# Changing a minibinder against an ABC transporter ATPase

The target was an ABC transporter ATPase from a Flammeovirgaceae bacterium.

Target sequence: MYVQLDKISGNARCWIYTLENVNRNVSEEINKFLTKLCENWMTHGQPVKASYKIYNDSYIILFAEKSISGCSIDDTNRSIREKLNDLSIGIMPNSKIGIFNDEKIVYYDRLSLINKLKEREILNTDKMINTTVQTKDEYDKKWIVEINKSWLVNFIK

Starting binder: SLHGLPPKELAEIAKKVVARGKAFLEKYGGDKITREDEMIVEPRIEILEVFIERVKAGTPNVNFNIAEVVIDLLKKLERLEAEQ

The two are predicted to dock like this:
């Protein structure tokens, strides 16, 4: 059951897909697909209150309020991957980290990023996309953070 | 202390710790630990894998203190395992 994003519970779980090779002007088709996916989302035969966010044409964030079965999220993941493949859009590995350079997001492998932080090519005050958020409340508060307020600080001491 | 070990000996220890870390993530990853905890474990495994390959290639220098990475990973795994 699709609900507007501001109507989803703060405790709703979230799942994040980092998009690759996004063509211009596919956002409308992705919005229609995700709205329909949320409308039809079921777990254990029950409707799920669900919503989504498309951030910067680079991220899909799904939100769901109920305890989602492993089978339900696996089916959802498959459906999203199939749709994105039909649009020639890839999904980046979860190990890729988005860092803001001016107004653009630049993606790094984890070890490459850690080395650039040690060498001060990227500053620990630079902003990153925090894909470790697991709830709507965490998304609302911590989606964009300074690197020095992230898990990365454990690697640049 | 691991700090004084020759690279080949440290690499053999790193292989065992990598195997333990991968087994832990296979068993508990996704639902039983937080994504933040995964981001503490996974990059340390990656660092050790790079080091192991560098030792095989005869060029063991890396921009990490491998002994500290091994110790930190073991301590984190022990804590997470105890919480399960």
């Amino acid at each position: 059951m699709y609900v507007q994003l501001d109507k989803i519970s703060g405790n709703a779980r979230c799942w994040i897909y980092t998009l690759e090779n996004v063509n211009r002007n596919v956002s409308e088709e992705i919005n229609k697909f995700l709205t329909k996916l949320c409308e039809n989302w079921m777990t254990h035969g029950q409707p799920v209150k669900a919503s989504y966010k498309i951030y910067n044409d680079s991220y899909i964030i799904l939100f769901a309020e109920k305890s989602i079965s492993g089978c339900s999220i696996d089916d959802t993941n498959r459906s999203i991957r199939e749709k994105l493949n039909d649009l020639s859009i890839g999904i980046m590995p979860n190990s890729k980290i988005g860092i803001f350079n001016d107004e653009k997001i630049v993606y790094y492998d984890r070890l490459s990023l850690i080395n650039k932080l040690k060498e001060r090519e990227i500053l620990n005050t630079d902003k990153m996309i925090n894909t470790t958020v697991q709830t709507k409340d965490e998304y609302d508060k911590k989606w964009i953070v300074e690197i020095n307020k992230s898990w990365l600080v454990n690697f640049i001491k | 202390s691991l700090h004084g070990l020759p690279p080949k000996e440290l690499a053999e220890i790193a292989k065992k710790v990598v195997a333990r870390g991968k087994a832990f993530l296979e068993k508990y990853g996704g639902d039983k630990i937080t994504r933040e905890d995964e981001m503490i474990v996974e990059p340390r495994i990656e660092i050790l894998e790079v080091f192991i390959e560098r030792v095989k290639a005869g060029t063991p220098n890396v921009n990490f203190n491998i002994a500290e990475v091994v110790i930190d990973l073991l301590k984190k795994l022990e804590r997470l395992e105890a919480e399960q």

Every structure and binding outcome here was predicted by computation, and none was measured.

1. For the I40A+E42D variant, predicted binding shrank sharply. Both changes shortened side chains on the binder's second helix, where I40 had grazed target N154 and F155 and E42 had formed a salt bridge with target R110. The variant could not be placed reliably, leaving the cause unclear, and the starting binder remained the parent sequence.

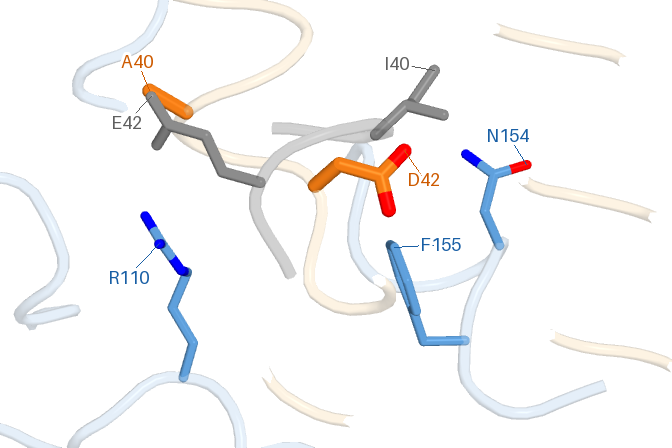
I40A+E42D overlaid on the parent's pose near target R110, N154 and F155, with old side chains gray, new ones orange and target residues blue. In every panel, a dashed line is a polar contact in that particular model; the discussion ignores those that don't recur across predictions.

2. D31W+E36Q was expected to leave binding about as it was. The loop tryptophan reached target W15, Y17, I73 and N77, while Q36 traded a contact with target T132 for a hydrogen bond to Q134. Losses elsewhere, including binder N63's hydrogen bond to target N115, may have offset these gains. Neither change was kept.

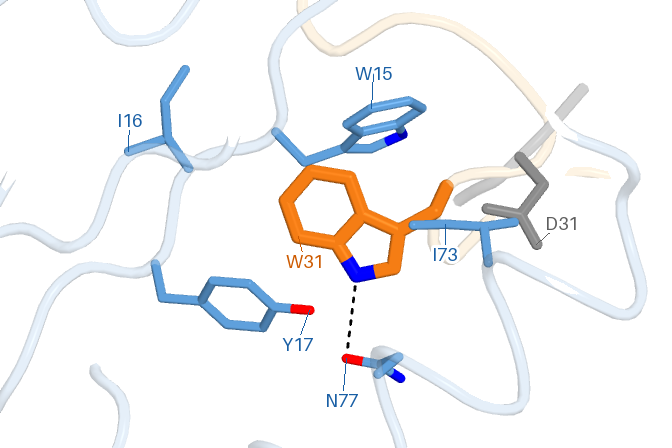
D31W near target W15, Y17, I73 and N77, with the old binder overlaid on the new pose.

3. According to the model, E36R+R44E greatly decreased binding, and the pair was dropped. R36 only brushed target T132, which E36 had rested against, while E44 still met target F155. Binder M39 shifted from target R110 to T132. These modest differences did not explain so large a fall.

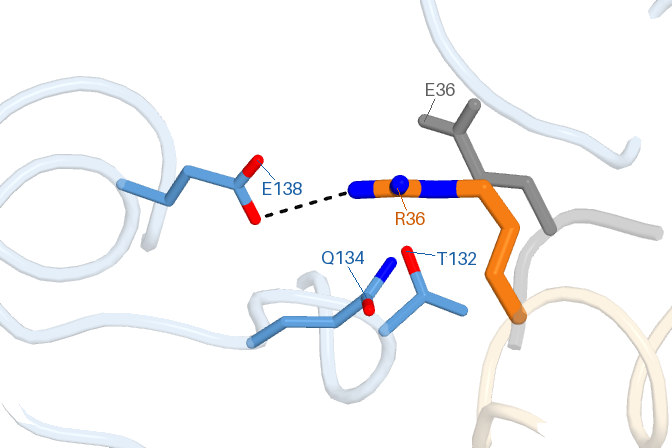
E36R beside target T132, Q134 and E138.

4. Under E42D+F64M, predicted affinity moved far downward, with no trustworthy bound structure. The ring of loop residue F64 had lain against target I114 and K118, and flexible methionine may have been a poor substitute. The shorter acid at 42 could also have contributed, and both were discarded.

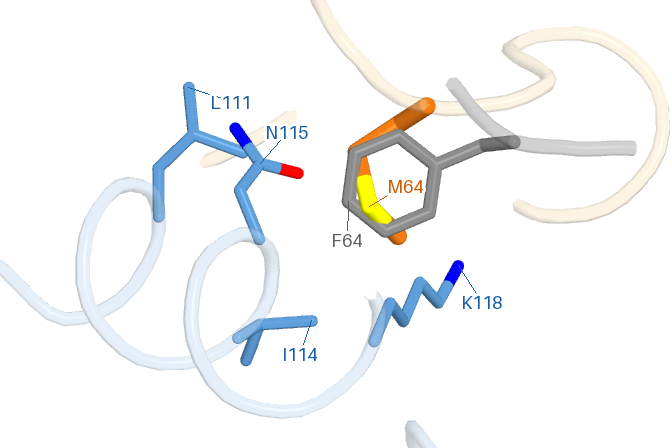
F64M near target L111, I114, N115 and K118.

5. All told, R35D+M39F was predicted to bind much more weakly and was set aside. Binder R35 had hydrogen-bonded to the backbone of target C14 and V133, a reach aspartate cannot match. M39 had nestled against target R110 and W151, where a rigid ring might fit badly. With no dependable pose, both explanations stayed tentative.

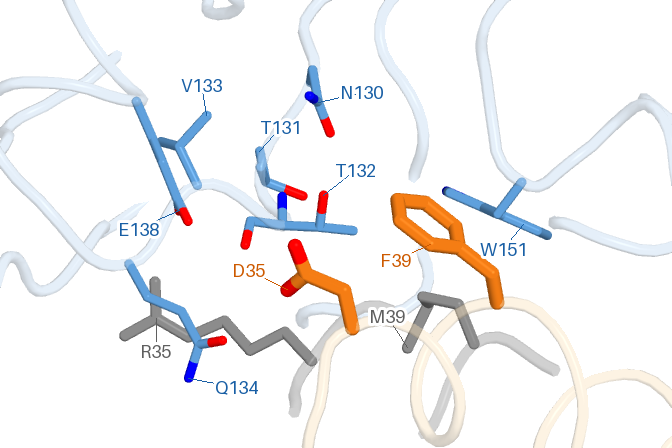
R35D+M39F overlaid on the parent's pose near target T132, V133, Q134 and W151.

6. For E36L+E46K, modelled binding strength fell steeply, and the parent sequence stood. E36 had touched target T132, and E46 had formed a second salt bridge with target R110. No convincing complex emerged, but lysine at 46 would put a positive charge beside that arginine, a plausible source of repulsion.

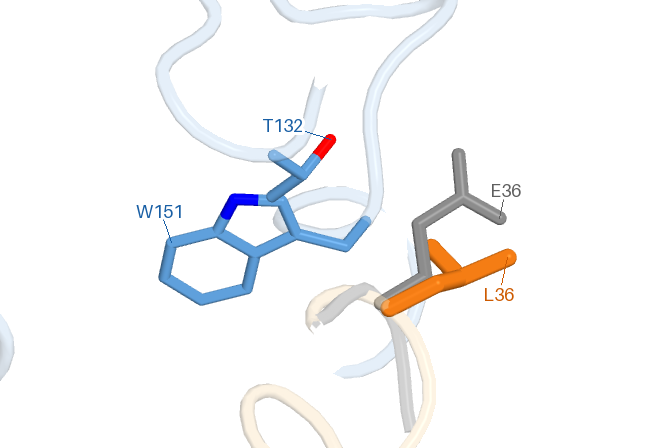
E36L overlaid on the parent's pose near target T132 and W151.

7. M39E+I47L was expected to weaken binding severely and was not kept. It put a charge where methionine had met target W151 and R110, and reshaped the side chain touching target L111 and F155. Either might have disturbed hydrophobic packing, though the binder's position was too uncertain to tell.

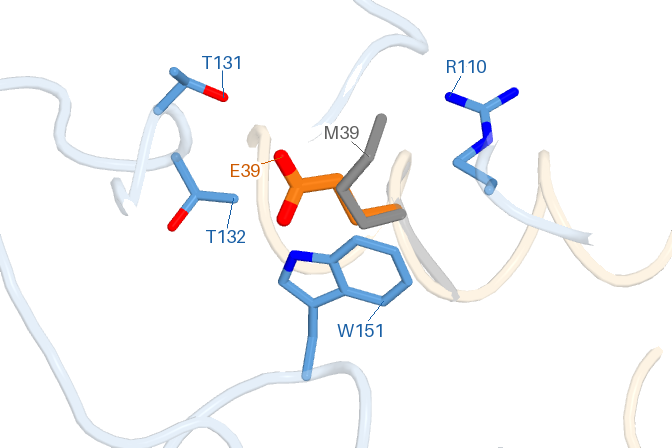
M39E overlaid on the parent's pose near target R110, T132 and W151.

8. In the model, M39Q+N65D greatly decreased binding, so it too was dropped. No reliable pose was found. Loop residue N65 had made no consistent contact with the target, so suspicion fell mainly on replacing M39, beside target W151, with a polar amide.

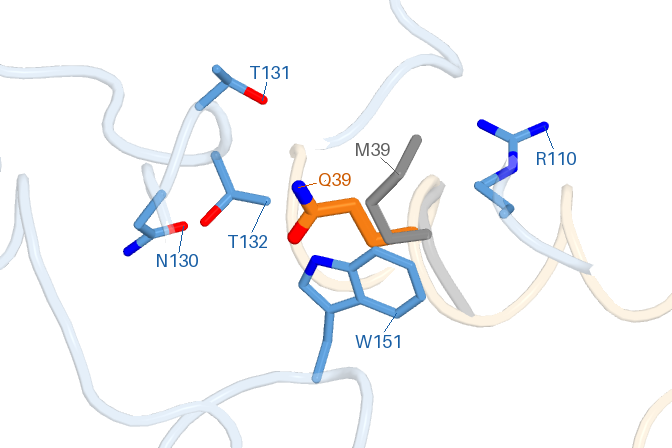
M39Q overlaid on the parent's pose near target R110, T132 and W151.

9. Under P43F+N63P, predicted affinity moved far upward. In the second helix, P43 had touched target R110, W151 and F155. Phenylalanine kept those contacts and added L111 and I114, apparently filling a largely hydrophobic patch, and removing proline may also have steadied the helix. In the loop, P63 gave up the hydrogen bond to target N115 but kept the backbone bond to K118 and leaned against that residue. The credit could not be divided, and both changes entered the parent sequence.

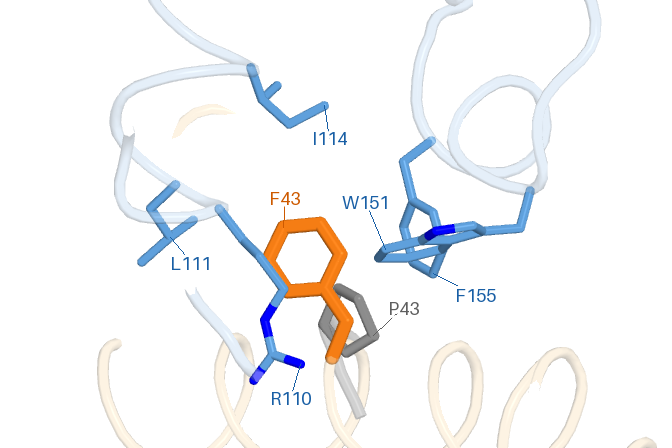
P43F among target R110, L111, I114, W151 and F155.

10. Overall, R44N+E46Y was predicted to bind much like the new parent sequence and was not adopted. N44 still touched target F155, while Y46 replaced the salt bridge to target R110 with a packing contact. That bridge seemed dispensable here, perhaps because binder E42 still supplied an acid nearby.

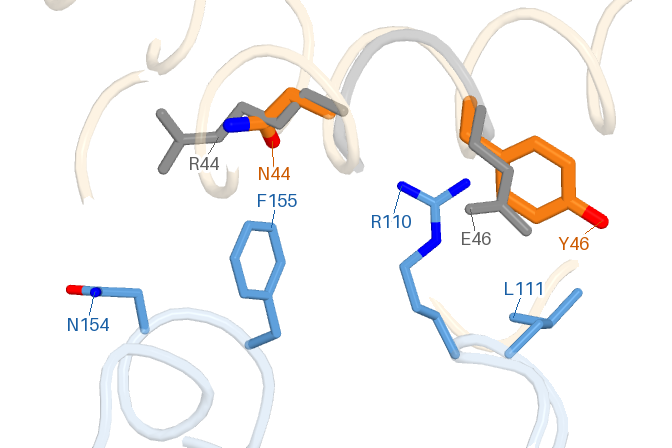
R44N+E46Y near target R110, L111, N154 and F155.

11. For G30N+F43M, predicted binding strength declined, and the parent sequence stayed. Loop position 30 only skimmed target R13 before and after. M43 kept four of phenylalanine's partners but lost target L111, which binder E46 and I47 picked up. The slimmer side chain probably filled the patch less well, though losing glycine's flexibility could have mattered too.

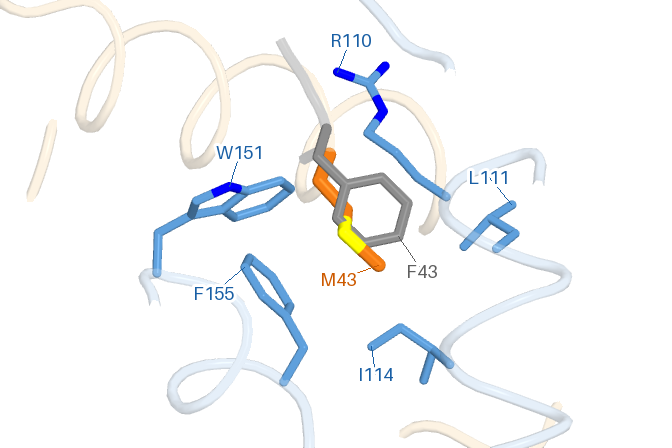
F43M among target R110, L111, I114, W151 and F155.

12. E42Y+F43H was expected to weaken binding drastically and was discarded. It removed an acid paired with target R110 and offered the hydrophobic patch a smaller, more polar ring. Both were plausible liabilities, but the model could not settle on a bound arrangement.

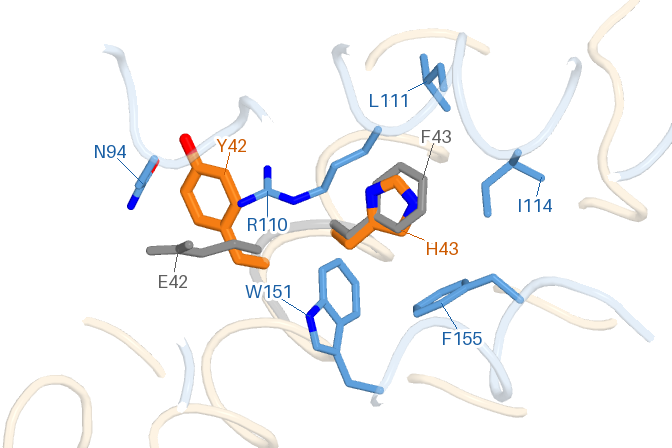
E42Y+F43H near target R110, L111, I114, W151 and F155.

13. According to the model, R35Q+F43Y decreased binding substantially and was not retained. Q35 lost arginine's hydrogen bonds to the backbone of target C14 and V133, although it also removed a like charge near target R13. Y43 kept all of phenylalanine's partners and hydrogen-bonded to the backbone of target R110. The lost bonds were a likely cause, but burying a hydroxyl might also have been costly.

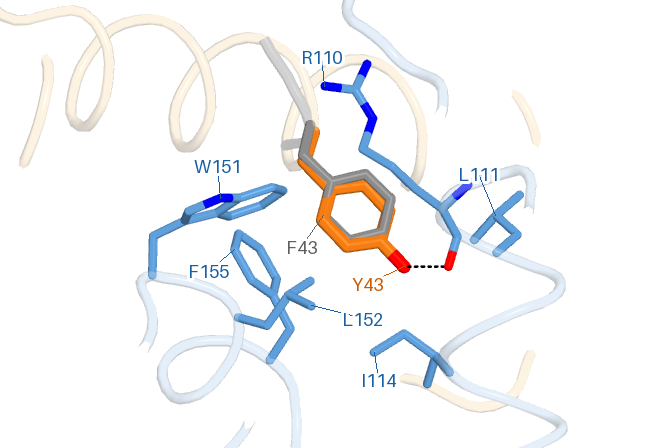
F43Y among target R110, L111, I114, W151, L152 and F155.

14. Under E42D+R44D, predicted affinity hardly moved, and the parent sequence was unchanged. D42 preserved the salt bridge to target R110, and D44 still touched target F155 despite the reversed charge. With F43 and P63 present, the shorter acid at 42 was evidently tolerated.

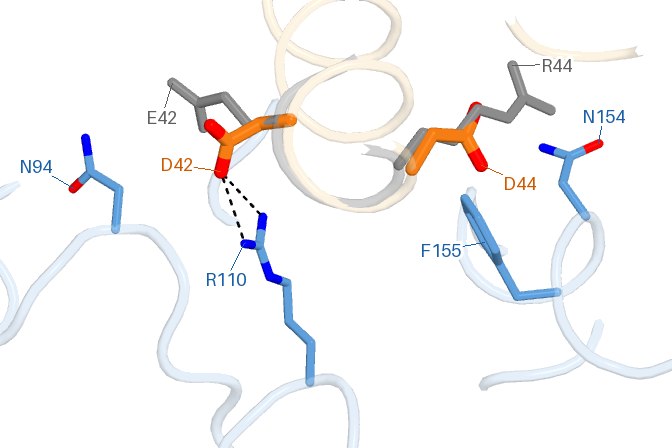
E42D+R44D near target N94, R110, N154 and F155.

15. On balance, I40M+P63K was predicted to bind about as well as the parent sequence and was not carried forward. M40 kept target W151 and F155 and extended to N154. K63 held the backbone bond to target K118 and traded packing there for a salt bridge with E119. Binder F64, meanwhile, lost touch with target F155, so gains and losses may have cancelled.

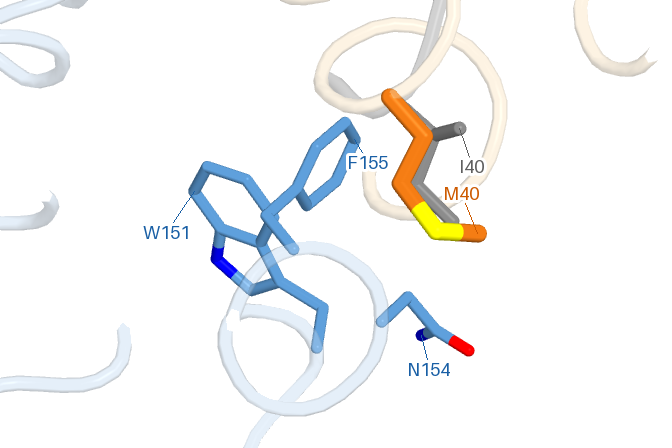
I40M beside target W151, N154 and F155.

16. For E42D+I47T, predicted binding strength grew, and both changes were kept. D42 maintained the salt bridge to target R110. The smaller T47 left target F155 and only grazed L111, while binder P63 gained target I114. Trimming position 47 may have let the loop settle closer, but that change was never tested alone, and the contacts did not fully explain the gain.

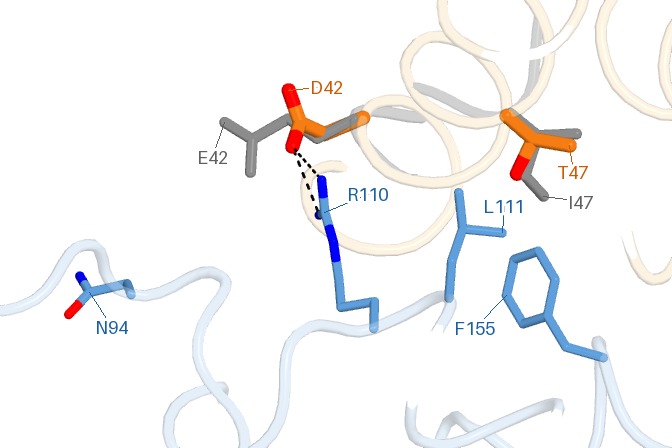
E42D+I47T near target N94, R110, L111 and F155.

The best design overall carried E42D+P43F+I47T+N63P. It had a confidently modelled interface and was predicted to bind far better than the starting binder.

Final binder: SLHGLPPKELAEIAKKVVARGKAFLEKYGGDKITREDEMIVDFRIETLEVFIERVKAGTPNVPFNIAEVVIDLLKKLERLEAEQ

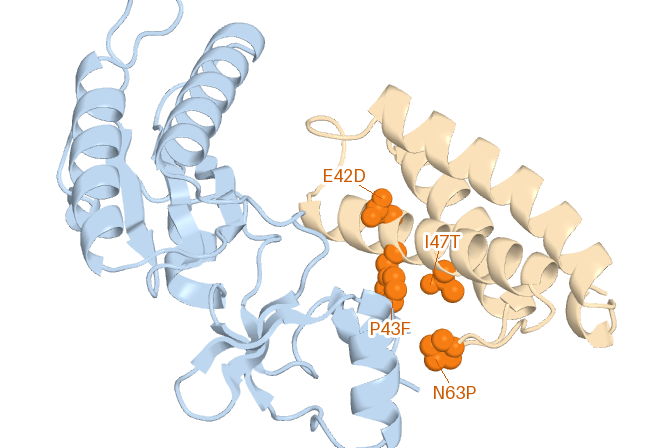
The final complex, with the target pale blue, the binder pale orange and side chains that differ from the start as orange spheres.

What did this target want? Changes always came in pairs, so each preference is an inference. The predictions favored phenylalanine at binder position 43, against target L111, I114, W151 and F155, supported by hydrophobic M39, I40 and F64. They also favored R35, which reached the backbone of target C14 and V133, and an acid at 42 facing target R110, with glutamate or tyrosine at 46. Proline or lysine served at 63, where the backbone bond to target K118 persisted. Threonine suited 47, and position 44 accepted arginine, asparagine or aspartate.

The predictions argued against replacing R35, M39 or F64, putting methionine or a more polar ring at 43, or placing a positive charge at 46 beside target R110. Extra contacts at the edges, such as those from W31, brought no predicted gain in the designs tried.